Researcher: The target is an acyl carrier protein from Streptomyces: MSAVQSTAREALTREAVTERLKQLLGELLEMEPSDLDDEVPLSAFGIDSMTSSVLVSGVEKWCGAQLESAGALGSLTLTEVADEVVALLRPLPERN

The starting nanobody, numbered sequentially along its chain, is: EVQLVESGGGLVQAGGSLRLSCVASGITIENNLMAWYRQPPGNERDWVATIGSYMTLYADSVKGRFTVSRDNAKNTLYLQMNSLEPEDTATYYCWDGDNDIWGQGTLVTVSS

Modelled complex:
């Protein structure tokens, strides 16, 4: 039995990332994470420019990922954000 | 044929700027997971930055100085490098993560 097969870290899943994002957004909007529909655009929550800036900063602070444009935030769903965070944070292959 | 071709490398003094381009042909890179890597002379390849459809992630060593972007109309990935340091000297490679394709690299030399 090989002792070197496991990573020390749980595999990052869309569900785990989505839950973290719901916690962040829920704090910002004063909503329960369970009340946030992760399949509607963020614009459906009525976020304004200040709220969007705080959210963008919060995502970057939490995971390092930066939105390509702050203006794109409203068109994204939590699921789309989570999927991309998962993709960005997975280990990248070595060359060759 | 499918390929990625990097360009824009060269000699630049410390504190200077360069913009690298990675032109894709035979595939469309829109919405693909794309990345920049670099290999300093005599050293292992290092990850530099990754770009997805909406977001980017940077290595700590380049954050705030480098910006990755994409022009879908030109099917081109860019790396804008500012405030260059001698430690940024490397061959820079473009990678398409959806297709697992690498470019041939472009050399950047930063002199002090």
């Amino acid at each position: 039995m090989s002792a070197v097969q496991s990573t020390a870290r749980e595999a990052l899943t869309r569900e785990a990332v989505t839950e973290r994002l719901k916690q962040l957004l829920g704090e910002l909007l004063e909503m329960e994470p369970s009340d946030l529909d992760d399949e509607v655009p963020l614009s459906a929550f009525g976020i304004d420019s200040m709220t969007s800036s705080v959210l963008v900063s919060g995502v970057e602070k939490w995971c390092g990922a930066q939105l390509e444009s702050a203006g794109a935030l409203g068109s994204l769903t939590l699921t789309e954000v989570a999927d991309e965070v998962v993709a960005l944070l997975r280990p990248l292959p070595e060359r060759n | 044929e499918v390929q990625l071709v990097e360009s824009g490398g060269g000699l630049v003094q410390a504190g200077g700027s360069l913009r690298l381009s990675c032109v894709a042909s035979g595939i469309t890179i829109e919405n693909n997971l794309m990345a920049w890597y670099r290999q300093p002379p005599g050293n292992e390849r290092d990850w530099v930055a990754t770009i997805g459809s909406y977001m980017t992630l940077y290595a700590d060593s380049v954050k705030g100085r480098f910006t990755v972007s994409r022009d879908n109309a030109k099917n081109t990935l860019y790396l804008q490098m500012n405030s260059l340091e001698p430690e940024d000297t490397a061959t820079y490679y473009c990678w398409d993560g959806d297709n697992d394709i690498w470019g041939q690299g472009t050399l950047v030399t930063v002199s002090s």

Modeller: All structures and binding effects here are computed rather than measured.

Researcher: The starting nanobody is our reference until a design beats it. Its Ile51 grazes target Glu68 and Leu88, and Gly52 grazes Glu84 and Leu88. Does I51Y/G52V leave binding unchanged?

Modeller: No, predicted binding drops sharply. No reliable pose emerges; the added bulk may crowd this part of CDR2.

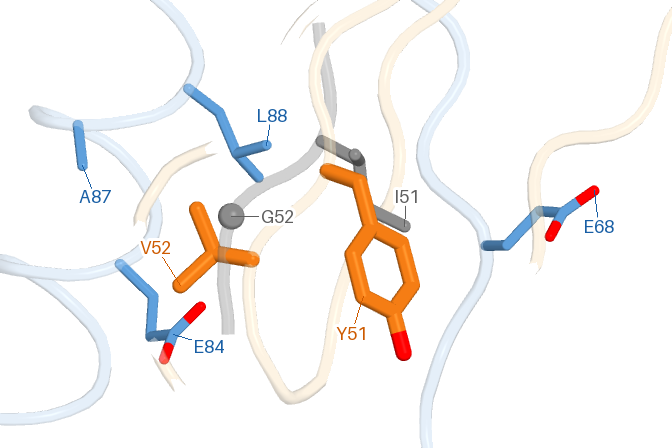
I51Y/G52V near target Glu68, Glu84 and Leu88, with old side chains gray, new ones orange and target residues blue. In every panel, a dashed line is a polar contact in that particular model; the discussion ignores those that don't recur across predictions.

Researcher: Binder Ser53 and Tyr54 hydrogen-bond through their backbones to target Glu84. Tyr54 also contacts Glu68 and Leu76, while Leu57 rests on Gly64 and Leu88. Comment on whether S53K/Y54H/L57D favours binding.

Modeller: It strongly disfavours predicted binding. The placement is uncertain, so contacts cannot explain why.

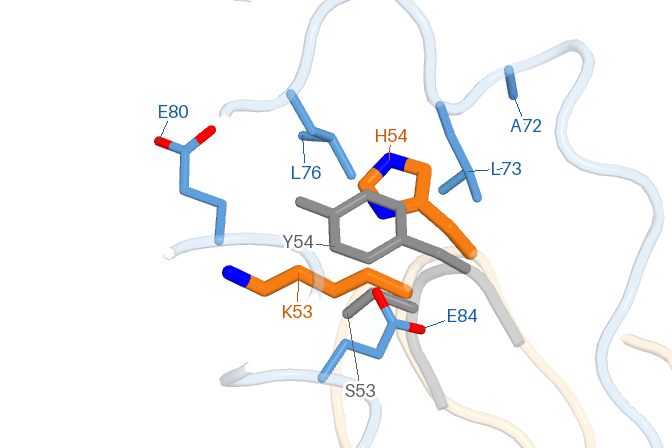
S53K/Y54H near target Leu76 and Glu84.

Researcher: Binder Leu33 packs against target Ala87, Gly52 skims Glu84, and Tyr54 covers Leu76. Does L33Q/G52D/Y54M compromise binding?

Modeller: Yes, severely in the prediction, with no dependable pose. Binder Asp52 might repel target Glu84, though that edit isn't isolated.

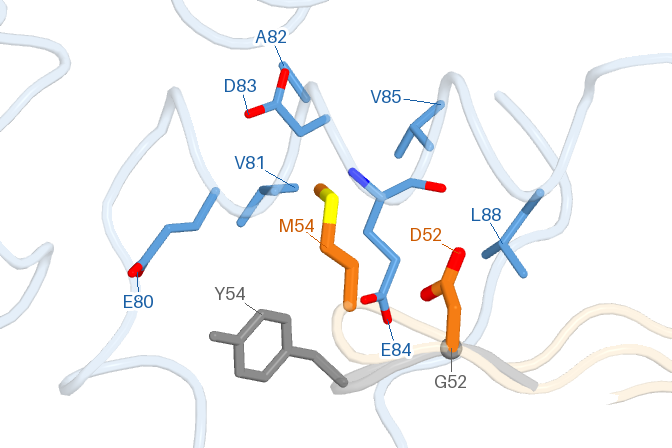
G52D/Y54M laid onto the reference pose, near target Glu84 and Leu88.

Researcher: Binder Thr56 pairs backbones with target Gln66, and Leu57 contacts Gly64 and Leu88. Does T56S/L57V leave binding unchanged?

Modeller: Yes, predicted binding is about the same, so the reference stays. The pose shifts: binder Ser56 pairs with target Glu68, Tyr54 with Ala70 and Tyr58 with Gln66, while Val57 meets Leu67 and Leu88. Backbone pairing depends little on side chains, which may let the loop slide along the target strand.

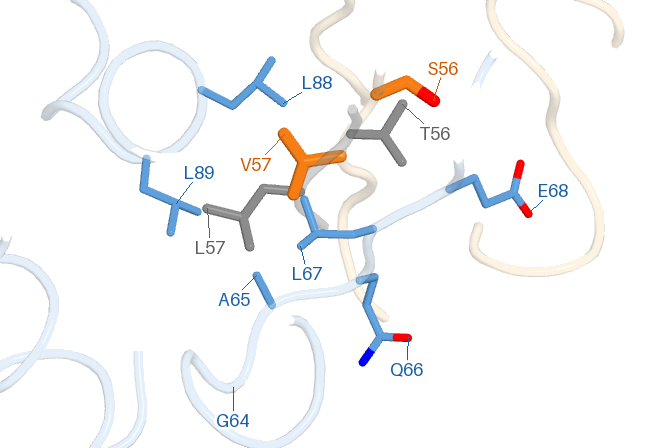
T56S/L57V near target Gln66, Leu67, Glu68 and Leu88.

Researcher: Binder Ser53 bonds to target Glu84, and Tyr54's ring lies on Leu76 and Glu84. Does S53G/Y54K favour or disfavour binding?

Modeller: It disfavours modelled binding. Both backbone bonds to target Glu84 survive, and binder Lys54 reaches Ala70, Gly71, Leu73 and Leu76. But binder Met55 loses Ala65 and Val81, suggesting looser packing.

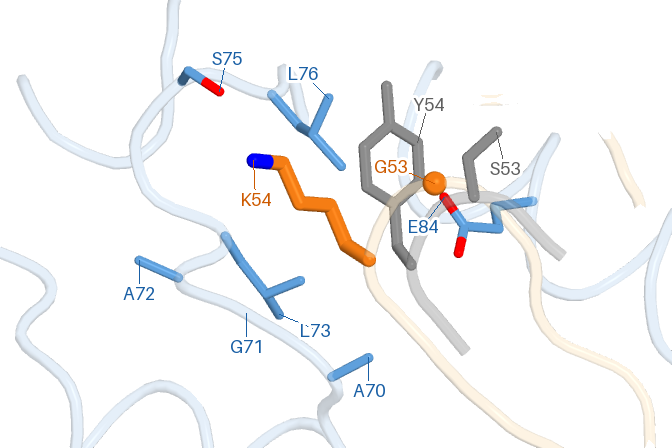
S53G/Y54K near target Leu73, Leu76 and Glu84.

Researcher: At those same positions beside target Glu84 and Leu76, does S53Y/Y54K compromise binding?

Modeller: Yes, it is predicted to. Binder Tyr53 adds packing on target Leu76, but Met55 loses Gln66 and Val81. Lys54 forms no salt bridge to target Glu84 in either design, and may be a poor substitute for a ring.

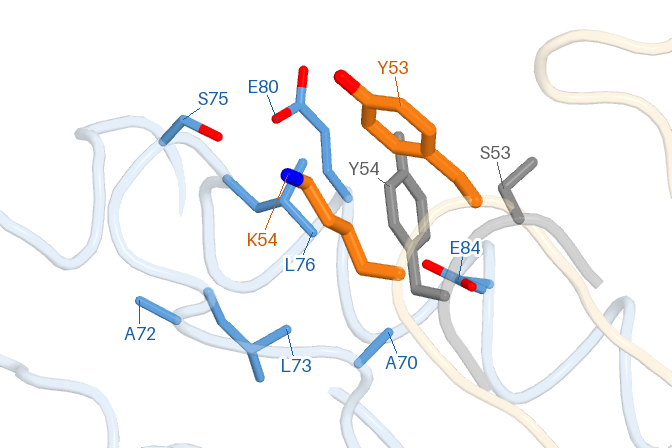
S53Y/Y54K near target Leu73, Leu76 and Glu84.

Researcher: Binder Leu33, Tyr54 and Leu57 lean on target Ala87, Leu76 and Leu88 respectively. Does L33I/Y54S/L57I leave binding unchanged?

Modeller: No, computed binding goes down, and the pose is unresolved. Serine may be too small to cover target Leu76, but the other edits could contribute.

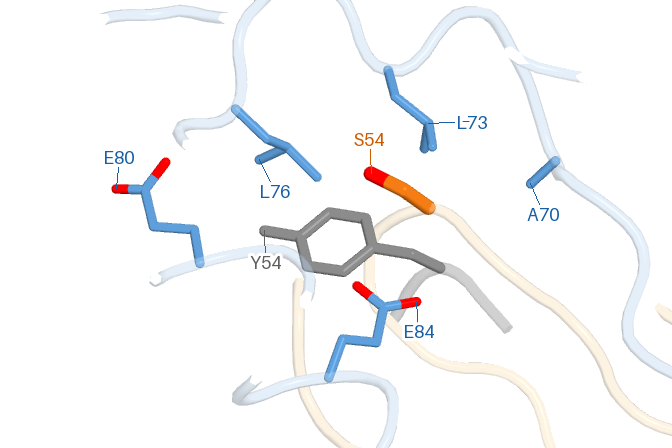
Y54S near target Leu76 and Glu84.

Researcher: Binder Ser53 and Tyr54 hold target Glu84, and Tyr58 packs against Gln66. Comment on S53K/Y54H/Y58W.

Modeller: It favours predicted binding and becomes the reference. The pose shifts, pairing binder His54, Thr56 and Trp58 with the backbones of target Ala70, Glu68 and Gln66. His54 still covers Leu76 and adds a hydrogen bond to Glu84, while Trp58 bonds to Glu68. Rings bearing NH donors plausibly suit these acids. The same edits at 53 and 54 fare badly alongside L57D, so their company matters.

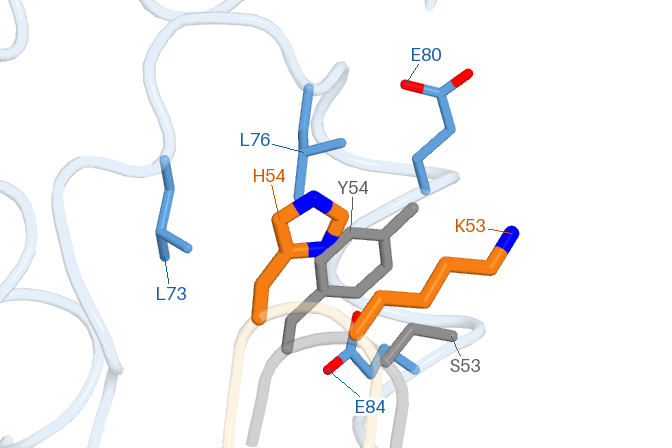
S53K/Y54H near target Leu76, Glu80 and Glu84.

Researcher: Binder Thr56 now pairs with target Glu68, and Leu57 nestles among Ala65, Leu67, Leu88 and Leu89. Does T56N/L57F compromise binding?

Modeller: Yes, the predicted loss is large, with no trustworthy pose. Phenylalanine may fit that hollow poorly, and asparagine is less suited to strands than threonine.

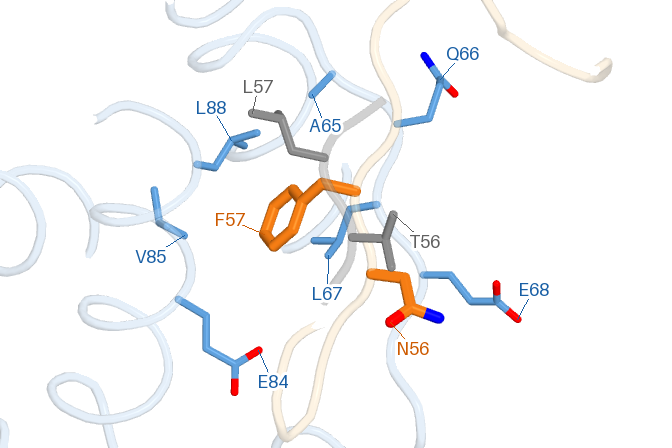
T56N/L57F near target Leu67, Glu68 and Leu88.

Researcher: Binder Thr50 and Leu57 touch target Leu88, and Thr56 pairs with Glu68. Does T50K/T56R/L57F leave binding unchanged?

Modeller: No, modelled binding falls steeply. Binder Lys50 bonds to the backbones of target Leu88 and Arg90, but Arg56 pairs with Gln66 instead of Glu68, Phe57 loses Leu67, and Met55 loses Glu68 and Ser69. The larger side chains seem to push the loop out of register.

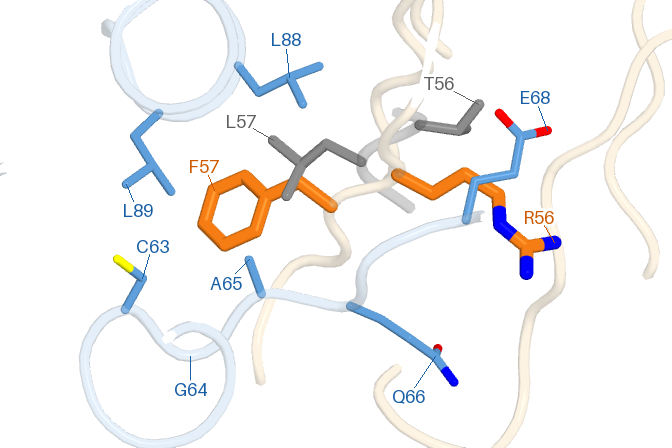
T50K/T56R/L57F, showing positions 56 and 57 near target Gln66, Glu68 and Leu88.

Researcher: Binder Leu33 brushes target Ala87 and Leu88, while Met55 packs among Glu68, Ser69, Glu84 and Val85. Does L33M/M55H favour binding?

Modeller: It heavily disfavours computed binding, and no clear pose results. A rigid, polar ring at 55 may not suit the space between the target's strand and helix.

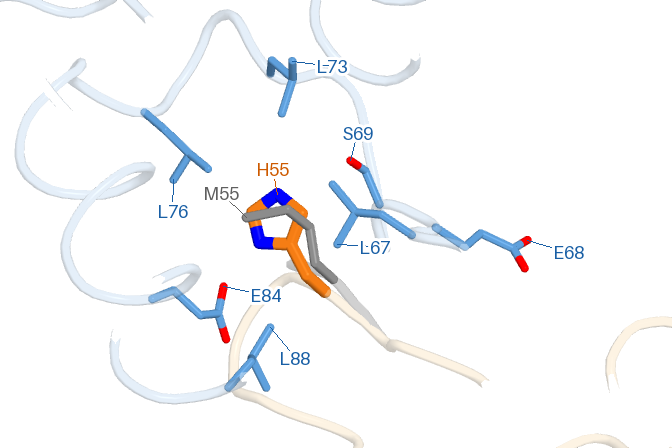
M55H near target Ser69, Glu84 and Leu88.

Researcher: Binder His54 bonds to target Glu84, Met55 reaches Val85, and Leu57 sits among Ala65 and the leucines. Does H54Y/M55L/L57V compromise binding?

Modeller: Yes, predicted binding weakens. Binder Tyr54 keeps the backbone bonds but lacks histidine's extra bond to target Glu84. Leu55 trades Glu68 and Val85 for Leu88, and Val57 loses Ala65. Any of these could matter.

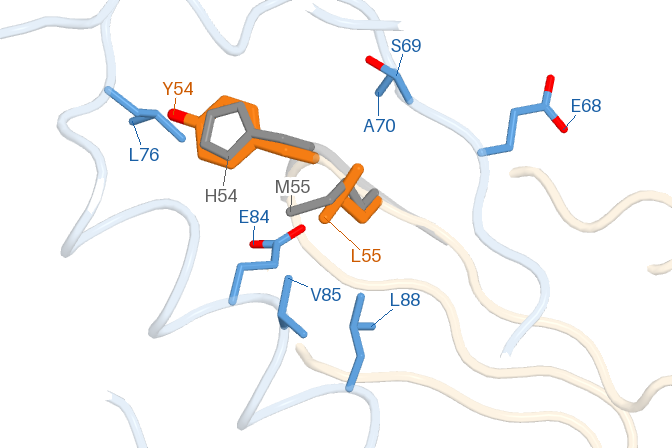
H54Y/M55L near target Ser69, Leu76, Glu84 and Leu88.

Researcher: Binder Ile51 grazes target Leu88, Leu57 packs against Leu67, Leu88 and Leu89, and CDR3's Trp95 rests on Pro93. Does I51L/L57T/W95Q leave binding unchanged?

Modeller: No, it is expected to go down. Binder Thr57 bonds to target Gln66's backbone but loses Leu67, Gln95 makes no lasting contact, and Trp58 loses its Glu68 bond. Reduced nonpolar packing is a plausible cause.

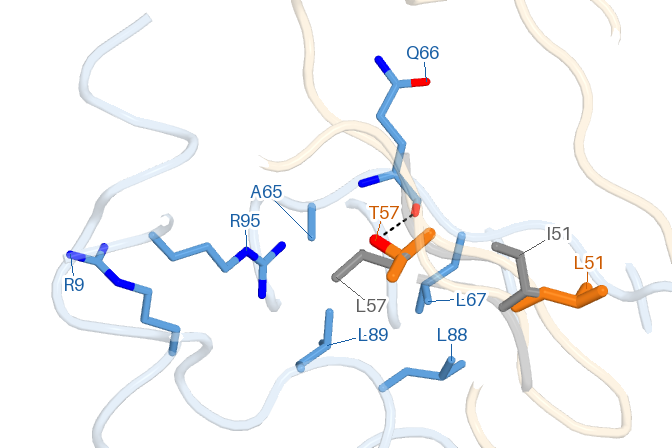
I51L/L57T near target Gln66, Leu67 and Leu88.

Researcher: Binder Leu57 occupies that leucine patch, and Trp58 bonds to target Gln66 and Glu68. Comment on L57F/W58R.

Modeller: It greatly disfavours predicted binding. Binder Arg58 forms a salt bridge with target Glu68, but Phe57 loses Ala65 and Leu89. Framework Asp60 and Lys63 lose their bonds to target Gln66, and Lys63 its bridge to Glu60. Every design with Phe57 fares badly, suggesting a poor fit, though it never appears alone.

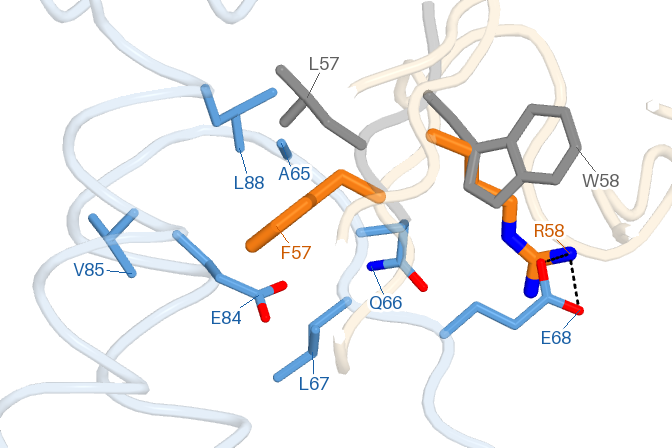
L57F/W58R near target Leu67, Glu68 and Leu88.

Researcher: Binder Gly52 skims target Glu84 and Leu88, and Thr56 pairs with Glu68. Does G52D/T56L compromise binding?

Modeller: Yes, drastically in the model, leaving no credible pose. As before, repulsion between binder Asp52 and target Glu84 is a suspect.

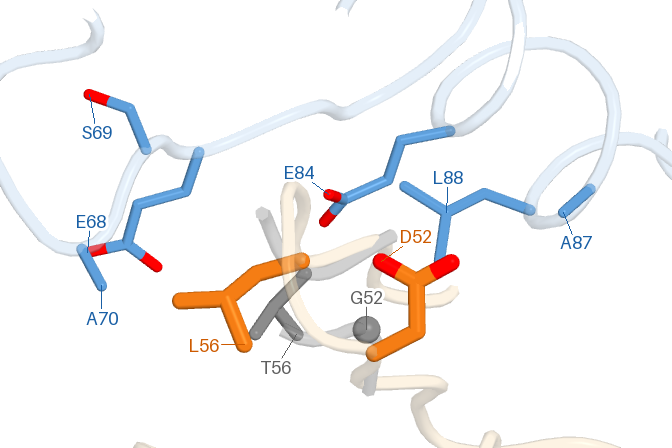
G52D/T56L laid onto the reference pose, near target Glu68 and Glu84.

Researcher: Binder Ile51 lightly touches target Leu88, and Trp58 holds Gln66 and Glu68. Does I51L/W58N leave binding unchanged?

Modeller: No, predicted binding declines. Binder Leu51 reaches target Glu68, but Asn58 has no persistent contact, and framework bonds to Gln66 and Glu60 disappear. Tryptophan may help seat this end of the loop.

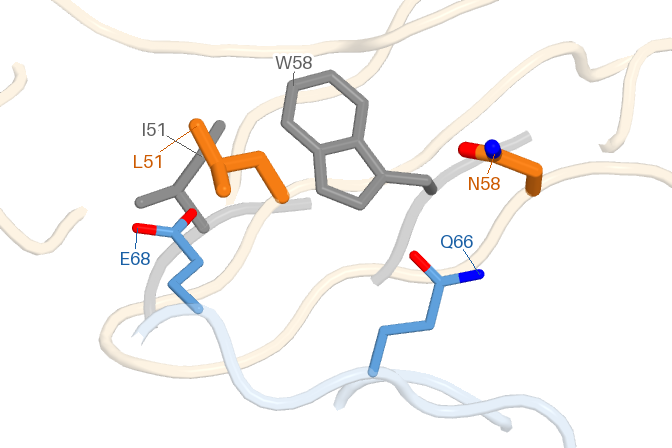
I51L/W58N near target Gln66 and Glu68.

Researcher: Binder Thr50 packs against target Leu88, while Ala59 has no regular partner. Does T50A/A59L favour binding?

Modeller: It disfavours modelled binding. Binder Ala50 only grazes target Leu88 and Leu92, Leu59 hardly reaches Arg95, and Leu57 loses Ala65. The lost packing apparently goes uncompensated.

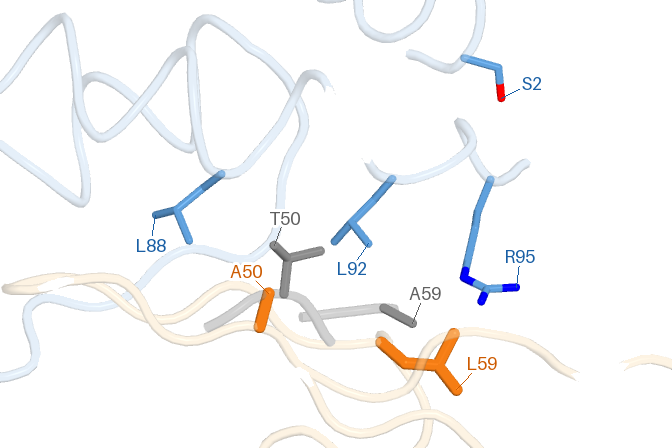
T50A/A59L near target Leu88, Leu92 and Arg95.

Researcher: Binder Gly52 sits just off target Glu84 and Leu88, and CDR3's Gly97 has no stable contact. Does G52S/G97L compromise binding?

Modeller: No, it is a predicted improvement and the new reference. Binder Ser52 hydrogen-bonds to target Glu84 and packs against Leu88, although Lys53 and Met55 lose their backbone bonds to Glu84. Leu97 brushes target Leu92. A small, neutral donor seems to fit where valine and aspartate may not, but either edit could contribute.

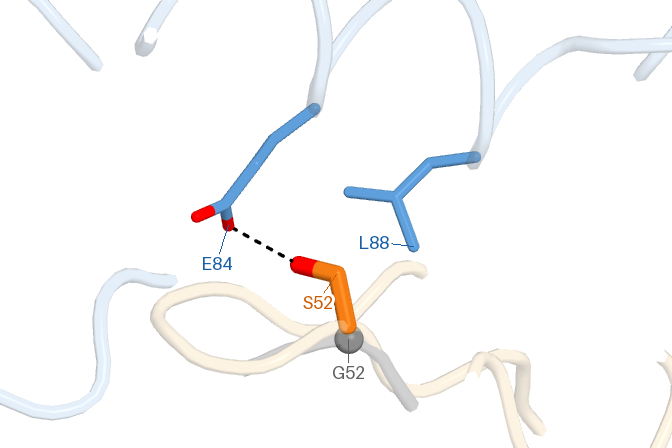
G52S near target Glu84 and Leu88.

Researcher: Binder Met55 touches target Leu67, Glu68, Ser69, Glu84 and Val85, and Leu57 touches Leu67, Leu88 and Leu89. Does M55L/L57D leave binding unchanged?

Modeller: No, predicted binding goes up, making this the reference. Binder Leu55 packs against target Ser69 and Leu88. Asp57 keeps Leu67 and Leu89, bonds to Gln66's backbone and forms a salt bridge with Arg95, which may offset the cost of placing a charge beside leucines. Both edits also appear in weaker designs, so the benefit probably depends on their surroundings.

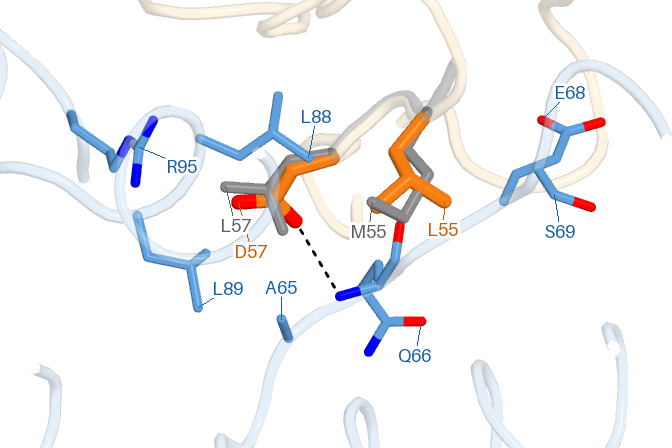
M55L/L57D near target Gln66, Ser69, Leu88 and Arg95.

Researcher: Which design is best overall?

Modeller: That one, carrying G52S/S53K/Y54H/M55L/L57D/Y58W/G97L. It is predicted to bind far better than the start, with a confidently modelled interface: EVQLVESGGGLVQAGGSLRLSCVASGITIENNLMAWYRQPPGNERDWVATISKHLTDWADSVKGRFTVSRDNAKNTLYLQMNSLEPEDTATYYCWDLDNDIWGQGTLVTVSS

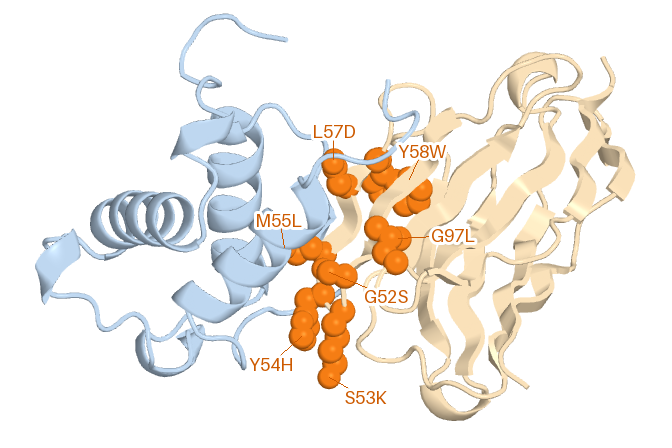
The final complex, with the target pale blue, the binder pale orange and changed side chains as orange spheres.

Researcher: What does this target want from a binder?

Modeller: The predictions favour a CDR2 whose positions 54, 56 and 58 pair with the backbones of target Ala70, Glu68 and Gln66. They favour neutral hydrogen-bond donors facing the target's acids: small Ser52 and the His54 ring for Glu84, and Trp58 for Glu68. Binder Thr50 and an aliphatic residue at 55 cover target Leu88, while 57 suits leucine or, with target Arg95 in reach, aspartate. Binder Trp95 and Leu97 supply nonpolar packing around target Leu92 and Pro93, and framework Arg45 and Lys63 bridge to target Glu94 and Glu60.

The predictions argue against aspartate or valine at binder position 52, lysine at 54, histidine at 55, phenylalanine at 57, larger residues at 56, and giving up either tryptophan at 58 or 95. These preferences all come from combined edits, so each is an inference.